# Fitting a nanobody to a HigA family antidote protein

A tryptophan, the only one in the binding site, lies on a helix of the target, a HigA family addiction module antidote protein from Betaproteobacteria. The site also takes in leucines, a phenylalanine and several charged side chains. The binder is a nanobody of 122 residues.

Target, possibly one domain of the full protein: MRHPGTILREDVLPALDISPAEFAVRMGVSPQSVTDLLLEKCALSPEMALHIAAFLKTSPESWLNMQADMDRWSAT

Starting nanobody: QVQLVETGGGLVQAGGSLRLSCAASGNTFGIFIMGWYRQAPGKQRELVAAIDSLGYTKYADSVQGRFTISRDNAKNAVYLQMNSLTPEDTAVYFCNAIRINLGSPSPVEYYWGQGTQVTVSS

Computed backbone of the complex, before any changes:
Amino acid sequence: MRHPGTILREDVLPALDISPAEFAVRMGVSPQSVTDLLLEKCALSPEMALHIAAFLKTSPESWLNMQADMDRWSAT
Amino acid sequence: QVQLVETGGGLVQAGGSLRLSCAASGNTFGIFIMGWYRQAPGKQRELVAAIDSLGYTKYADSVQGRFTISRDNAKNAVYLQMNSLTPEDTAVYFCNAIRINLGSPSPVEYYWGQGTQVTVSS
Repeated sequence: MRHPGTILREDVLPALDISPAEFAVRMGVSPQSVTDLLLEKCALSPEMALHIAAFLKTSPESWLNMQADMDRWSAT
Repeated sequence: QVQLVETGGGLVQAGGSLRLSCAASGNTFGIFIMGWYRQAPGKQRELVAAIDSLGYTKYADSVQGRFTISRDNAKNAVYLQMNSLTPEDTAVYFCNAIRINLGSPSPVEYYWGQGTQVTVSS
């Protein structure tokens, strides 16, 4: 089970070949919000899931379901 | 599974133009980069141009200013307009798509077309 931030940091950003700061600019979000997510310091919010899903052409639900699974693991 | 179909290759005289097209079909949900690579005989495959879902483009130095990548979101298609062609542009051109699949342990997937030959005669 992988954190959404891990997938973005380890798989998505290398494929794009861009910095976290540039990723934030493209999505129109703060660089700190991206950094916190990539370092797994926060949960994926519904708002951030919408931005990510729009960029990657996925459903926001796919990302939120992944976060919910992570939360279940962490809470136990 | 994603299938990529390239069209538009062929023989052209130096200084001429060609337009390559590539359409994606199958499980196209999650494609966030499409682009073109080329491979000349005895050489490694190299990036020519790429475009992401937001329209940001990237070009090899050797084609900058002569080639233009564009996309049609409704068709999941990308195009490469190649102008001012020289014999050094002779290669097999491959369409590429990069897709995210969150259900996979390796979630970023690379797909390739079979290639279309571009030959530029002097």

Residues are numbered sequentially along each chain, not by an antibody numbering scheme. All structures and binding effects described here are computed, and none has been measured.

At the outset, the nanobody's CDR1 loop lies against target residues that include Leu16 and Leu56. CDR2 meets the target's Arg26, Phe55 and Asp17, while CDR3 reaches from its Ile7 and Val12 to its Trp63. Each variant carries one new mutation and is compared with the template, the best design up to that point.

## 1. F32Y

With F32Y in CDR1, predicted binding is weaker. The template's Phe32 rests against the target's Ala15, Leu16 and Leu56, but the tyrosine variant cannot be placed reliably. The added hydroxyl may be hard to accommodate among these nonpolar side chains.

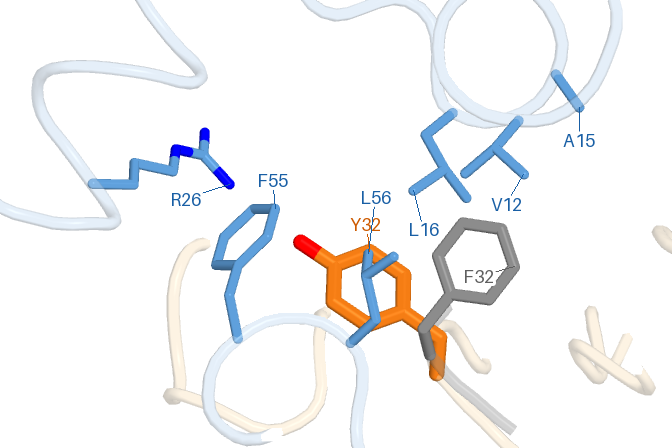
F32Y near the target's Ala15, Leu16 and Leu56, with the old side chain gray, the new one orange and target residues blue. Each close-up shows one of several predicted models, with close polar atoms joined by dashes; the text goes by what most predictions agree on, which may be fewer bonds.

## 2. D52N

The CDR2 mutation D52N makes the nanobody far less likely to bind, by the model. Asp52 forms a salt bridge with the target's Arg26, whereas the asparagine variant has no dependable binding geometry. Because asparagine is nearly the same size but neutral, the lost charge is the probable cause.

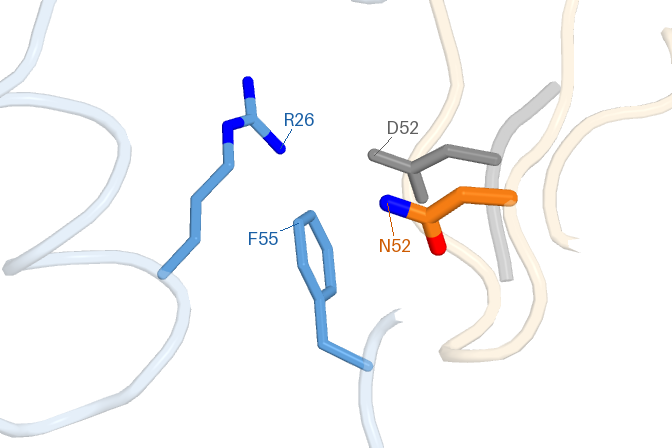
D52N with the target's Arg26 and Phe55.

## 3. I98K

Predicted binding is stronger with I98K in CDR3. Ile98 only grazes the target's Ala15, whereas lysine hydrogen-bonds to that residue's backbone and lies against neighboring Leu16. Lysine plausibly suits this helix end because it combines a long hydrocarbon stem with a tip that can donate to a carbonyl. Although the binder's Ser53 and Val108 lose contact with the target's Lys57 and Asp11, respectively, this variant becomes the template.

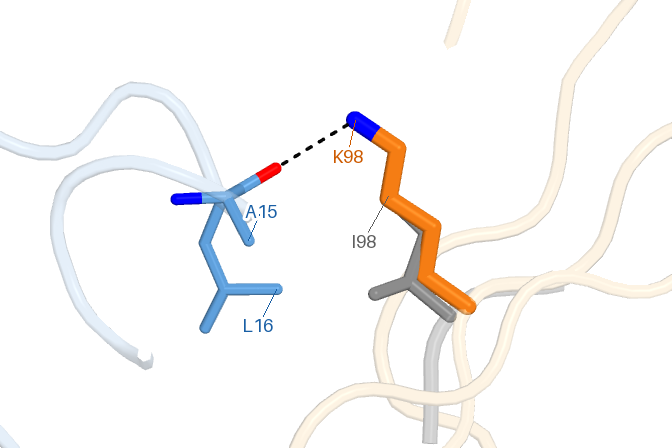
I98K with the target's Ala15 and Leu16.

## 4. Y56R

Y56R, in CDR2, leaves predicted binding much weaker. Both the old tyrosine and the new arginine lie against the target's Arg26, so the mutation probably trades a favorable pairing of ring and cation for repulsion between positive charges. Contacts also shift elsewhere, with the binder's Lys98 leaving the target's Leu16. Tyr56 stays.

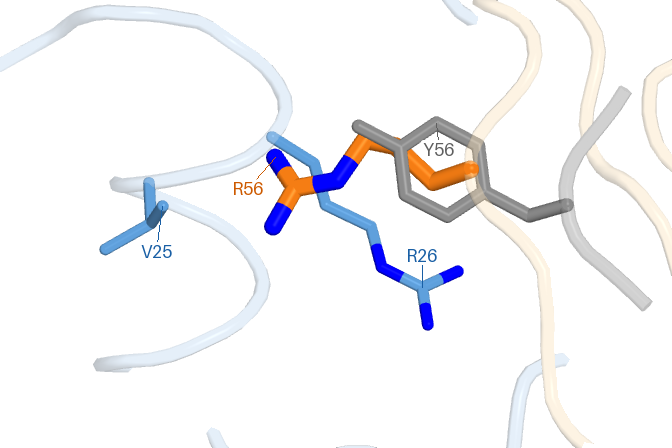
Y56R with the target's Val25 and Arg26.

## 5. F32L

By the model, the F32L variant is less likely to bind. In the current template, Phe32 touches the target's Leu16, Ile18, Phe55 and Leu56. Leucine keeps these contacts except for Ile18, and the binder's Ile100 also parts from target Leu56. Taken with the tyrosine result, this suggests that the patch prefers a full ring with no polar group.

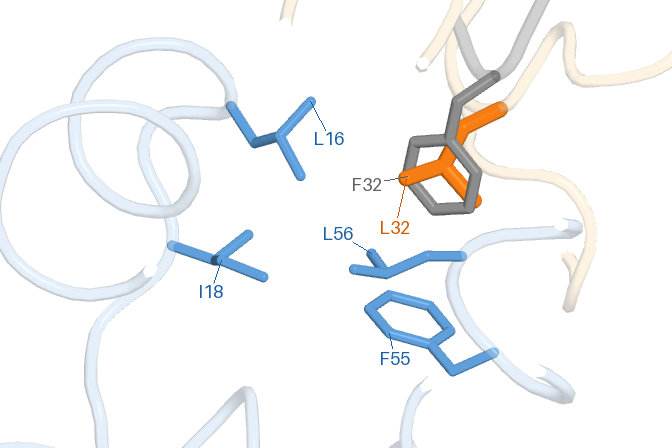
F32L among the target's Leu16, Ile18, Phe55 and Leu56.

## 6. I100Y

Introducing I100Y into CDR3 makes predicted binding far weaker. Ile100 nestles against the target's Leu56 and Thr58, and with tyrosine the model settles on no trustworthy arrangement. A long, rigid ring may not fit the space that the compact isoleucine occupies.

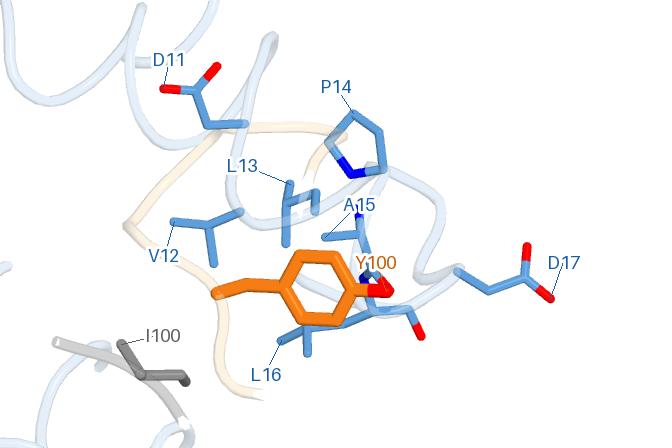
I100Y, laid onto the template's pose, with target residues Asp11 through Asp17.

## 7. V108Y

The nanobody carrying V108Y in CDR3 is much less likely to bind, by the model. Val108 sits against Val12 and Ala15 on a target helix. The variant's position on the target is too uncertain to read contacts from, but crowding is a reasonable guess, since tyrosine is far larger than valine.

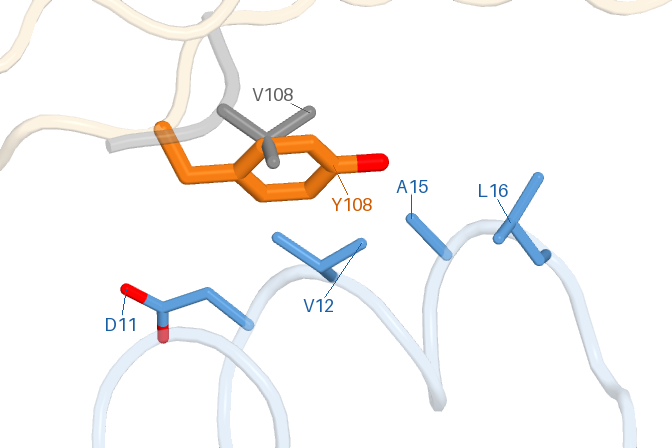
V108Y with the target's Asp11, Val12, Ala15 and Leu16.

## 8. S53E

For S53E in CDR2, predicted binding is weaker. Ser53 scarcely reaches the target's Lys57, while glutamate lies against it and forms a salt bridge. Meanwhile, the binder's Phe32 loses target Phe55, and its Lys98 shifts from target Leu16 toward Ala15. A charge pair with a flexible loop lysine may be worth too little to offset these changes, and Ser53 is retained.

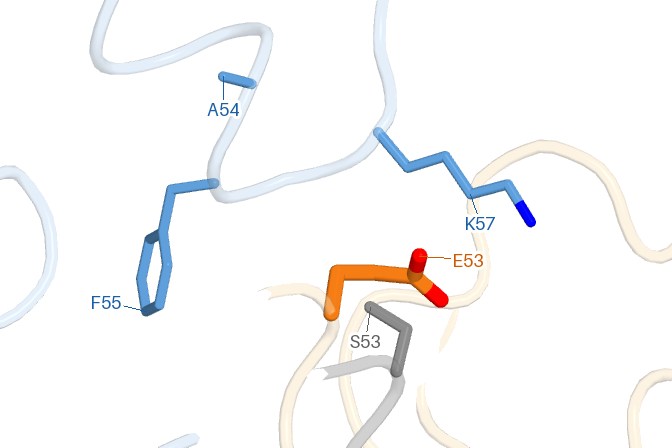
S53E with the target's Ala54, Phe55 and Lys57.

## 9. L102F

The CDR3 mutation L102F makes the design less likely to bind, by the model. Leu102 touches the target's Ser62 and Trp63, and phenylalanine extends that footprint to Thr58 and Met66. CDR1 and CDR2 also gain hydrogen bonds to the target's backbone. However, the binder's Phe32 separates from target Phe55 and its Lys98 from target Leu16, so the larger ring may win its contacts by displacing the rest of the nanobody.

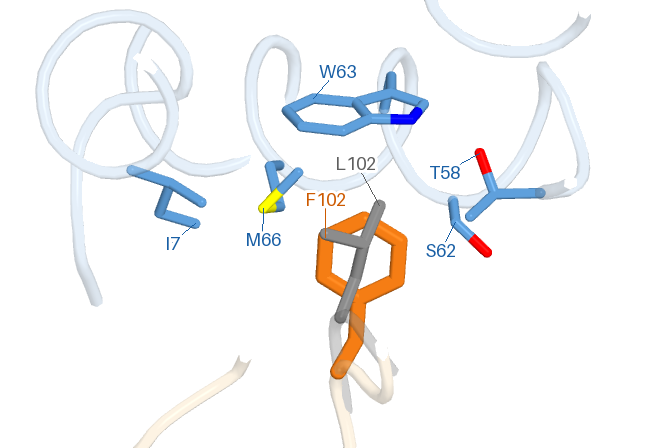
L102F among the target's Thr58, Ser62, Trp63 and Met66.

## 10. K98L

K98L gives weaker predicted binding. Leucine touches the target's Ala15 but cannot reproduce lysine's hydrogen bond to that backbone, and it misses target Leu16. The binder's Lys58 also loses its hydrogen bond to the backbone of target Asp17, though other bonds form elsewhere. Leucine and the original isoleucine both fall short of lysine, which points to the value of its reach and polar tip.

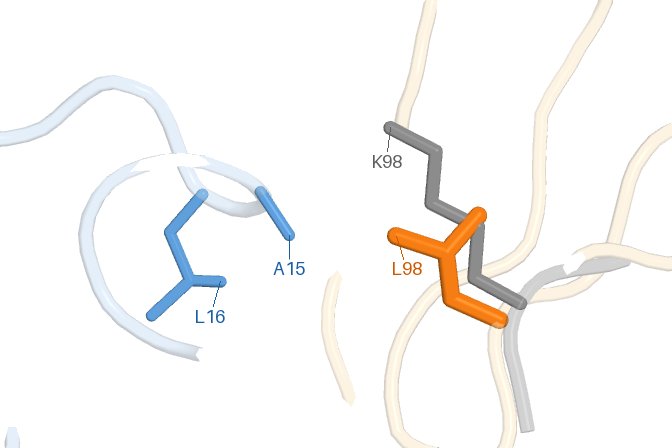
K98L with the target's Ala15 and Leu16.

## 11. D52H

With D52H, the nanobody is less likely to bind, by the model. The salt bridge from Asp52 to the target's Arg26 disappears, and histidine instead leans on target Phe55 and hydrogen-bonds to its backbone. These contacts may explain why the setback is smaller than with asparagine. Neither replacement supplies a negative charge, and neither matches aspartate.

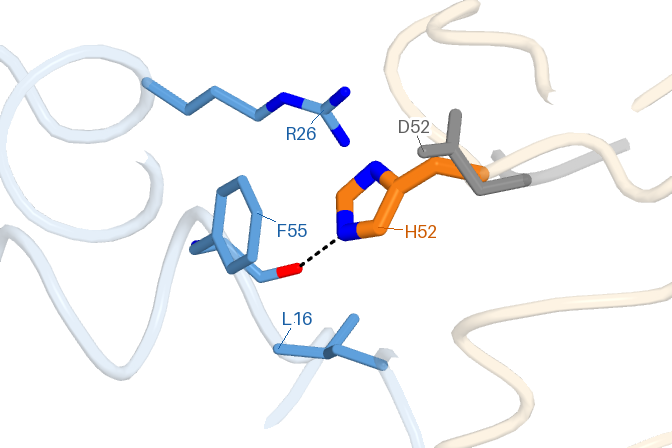
D52H with the target's Leu16, Arg26 and Phe55.

## 12. P107G

Predicted binding becomes far weaker when CDR3 carries P107G. Pro107 fits against the target's Ile7, Asp11 and Val12, whereas glycine makes only a glancing contact with Val12. The binder's Pro105 and Ser106 pick up contacts with the target's Arg2 and Asp11, respectively, but apparently cannot make up for the missing side chain. Glycine may also loosen the loop.

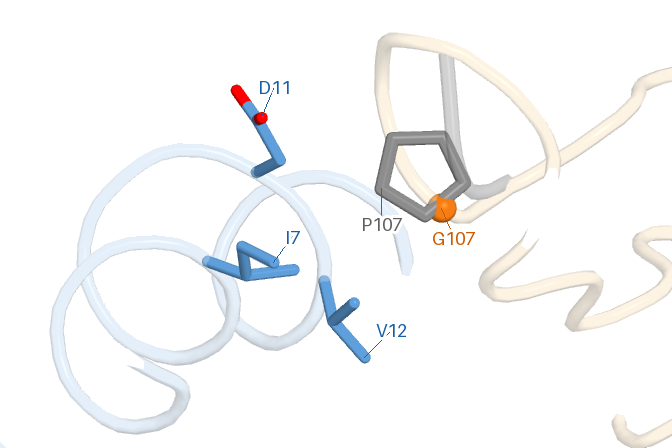
P107G with the target's Ile7, Asp11 and Val12.

## 13. L102T

L102T results in weaker predicted binding. Where leucine rests on the target's Ser62 and Trp63, threonine hydrogen-bonds to Ser62 and touches Trp63 and Met66. The new bond probably does not repay the loss of hydrocarbon surface beside the tryptophan, so Leu102 remains.

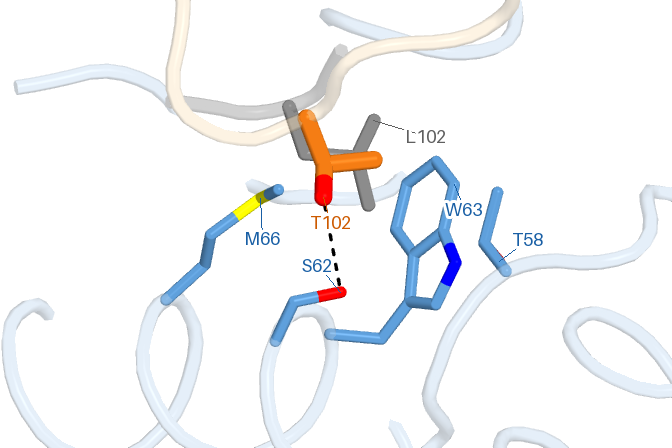
L102T among the target's Thr58, Ser62, Trp63 and Met66.

## 14. L54G

By the model, L54G in CDR2 makes the nanobody more likely to bind. Leu54 lies against the target's Phe55, while glycine gives up that contact and just brushes target Arg26. The binder's Ser53 now rests on target Lys57. The contacts alone do not explain the gain, although glycine may let the loop turn more comfortably. This variant becomes the template, carrying both I98K and L54G.

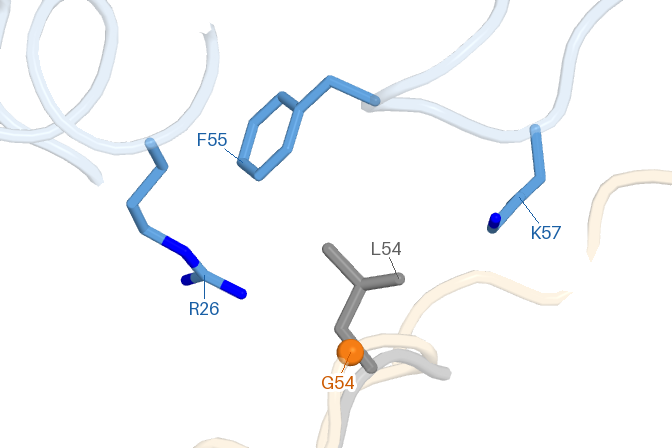
L54G with the target's Arg26, Phe55 and Lys57.

## 15. L102I

Predicted binding is essentially unchanged by L102I. In this template, Leu102 touches the target's Ser62, Trp63 and Met66, and isoleucine keeps the latter two. The binder's Pro107 also exchanges target Val12 for Ile7. Since phenylalanine and threonine each did worse, a medium-sized aliphatic side chain seems to be what suits this spot. The template keeps leucine.

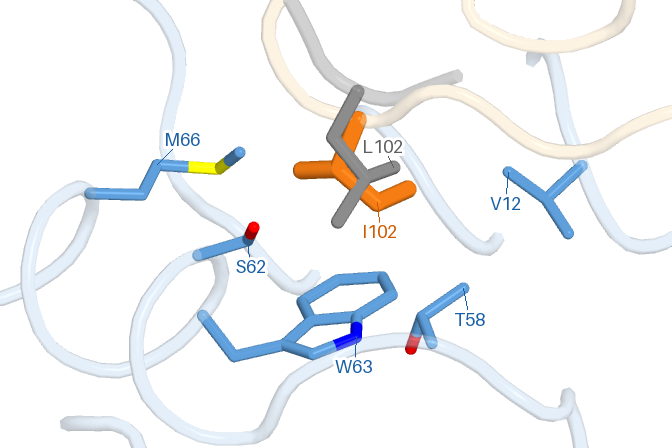
L102I among the target's Thr58, Ser62, Trp63 and Met66.

## 16. K98S

The K98S variant is far less likely to bind, by the model. Lys98 hydrogen-bonds to the backbone of the target's Ala15 and lies along its Leu16, but with serine no convincing complex emerges. Serine can donate a hydrogen bond, yet it is probably too short to take over either role. Polarity alone appears insufficient here.

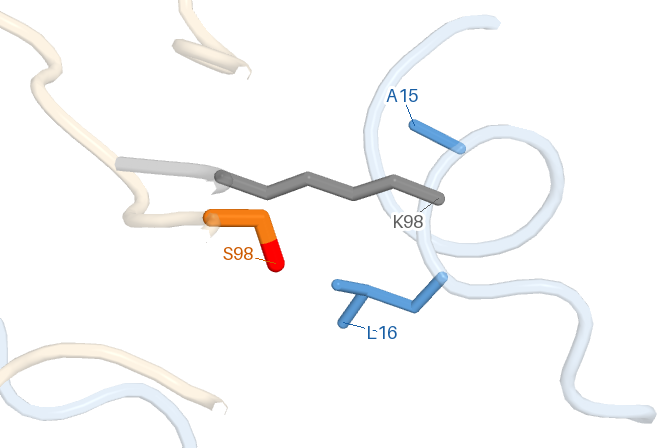
K98S with the target's Ala15 and Leu16.

## 17. P107K

P107K yields stronger predicted binding. In this template, Pro107 touches the target's Asp11 and Val12, and lysine keeps both while adding Ile7. The binder's Tyr110 also gains a hydrogen bond to the backbone of target Ala15, while its Phe29 and Leu102 lose the target's Thr58 and Ser62, respectively.

The lysine's charge sits close to the target's Arg2, a possible repulsion that the gains apparently outweigh. Together with the glycine result, this suggests that covering the helix matters more than proline's rigidity. The mutation is kept.

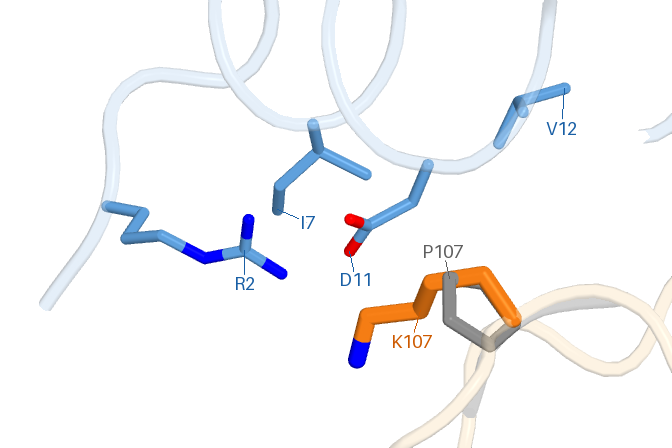
P107K with the target's Arg2, Ile7, Asp11 and Val12.

## The resulting design

The best design overall combines L54G, I98K and P107K. By the model, it is far more likely to bind than the starting nanobody, and its interface is predicted with confidence.

Final nanobody: QVQLVETGGGLVQAGGSLRLSCAASGNTFGIFIMGWYRQAPGKQRELVAAIDSGGYTKYADSVQGRFTISRDNAKNAVYLQMNSLTPEDTAVYFCNAKRINLGSPSKVEYYWGQGTQVTVSS

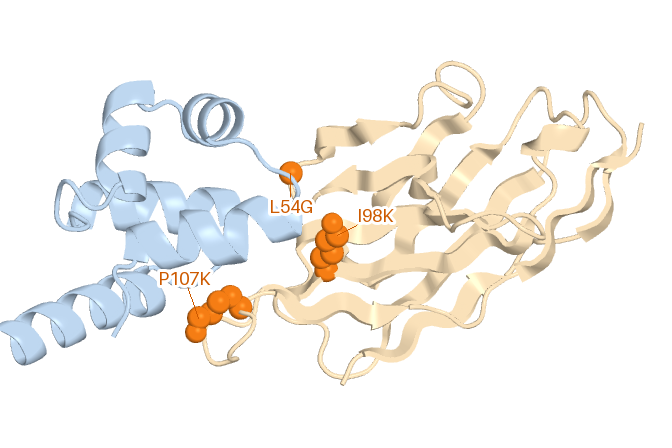
The whole final complex, with the target pale blue, the binder pale orange and the side chains that differ from the start as orange spheres.

## What this target wants from a binder

The predictions favor close, nonpolar coverage of the target's Leu16, Phe55 and Leu56. In the binder, that means phenylalanine at position 32 and a compact isoleucine at 100, with valine at 108 against the target's Ala15 and Leu16. Binder position 102 does best with leucine or isoleucine beside target Trp63 and Met66. Position 107 needs a side chain that covers the target's Ile7, Asp11 and Val12, with lysine the best of those tried.

The polar preferences are just as specific. The target's Arg26 is best met by a negative charge at binder position 52 and a tyrosine at 56. Position 98 favors a long hydrogen-bond donor, lysine, that reaches the backbone of target Ala15. Glycine is preferred to leucine at binder position 54, for uncertain reasons. The binder's Ile33 and Lys58 also contact the target's Leu16 and Asp17, respectively, and its Tyr110 bonds to the Ala15 backbone, but these positions remain untested.

The predictions argue against tyrosine at binder positions 32, 100 and 108, against glycine at 107 or serine at 98, and against removing the negative charge or adding a positive one beside target Arg26. They also give little reason to pursue an extra salt bridge or a broader footprint if it disturbs the existing fit around the target's Leu16 and Phe55.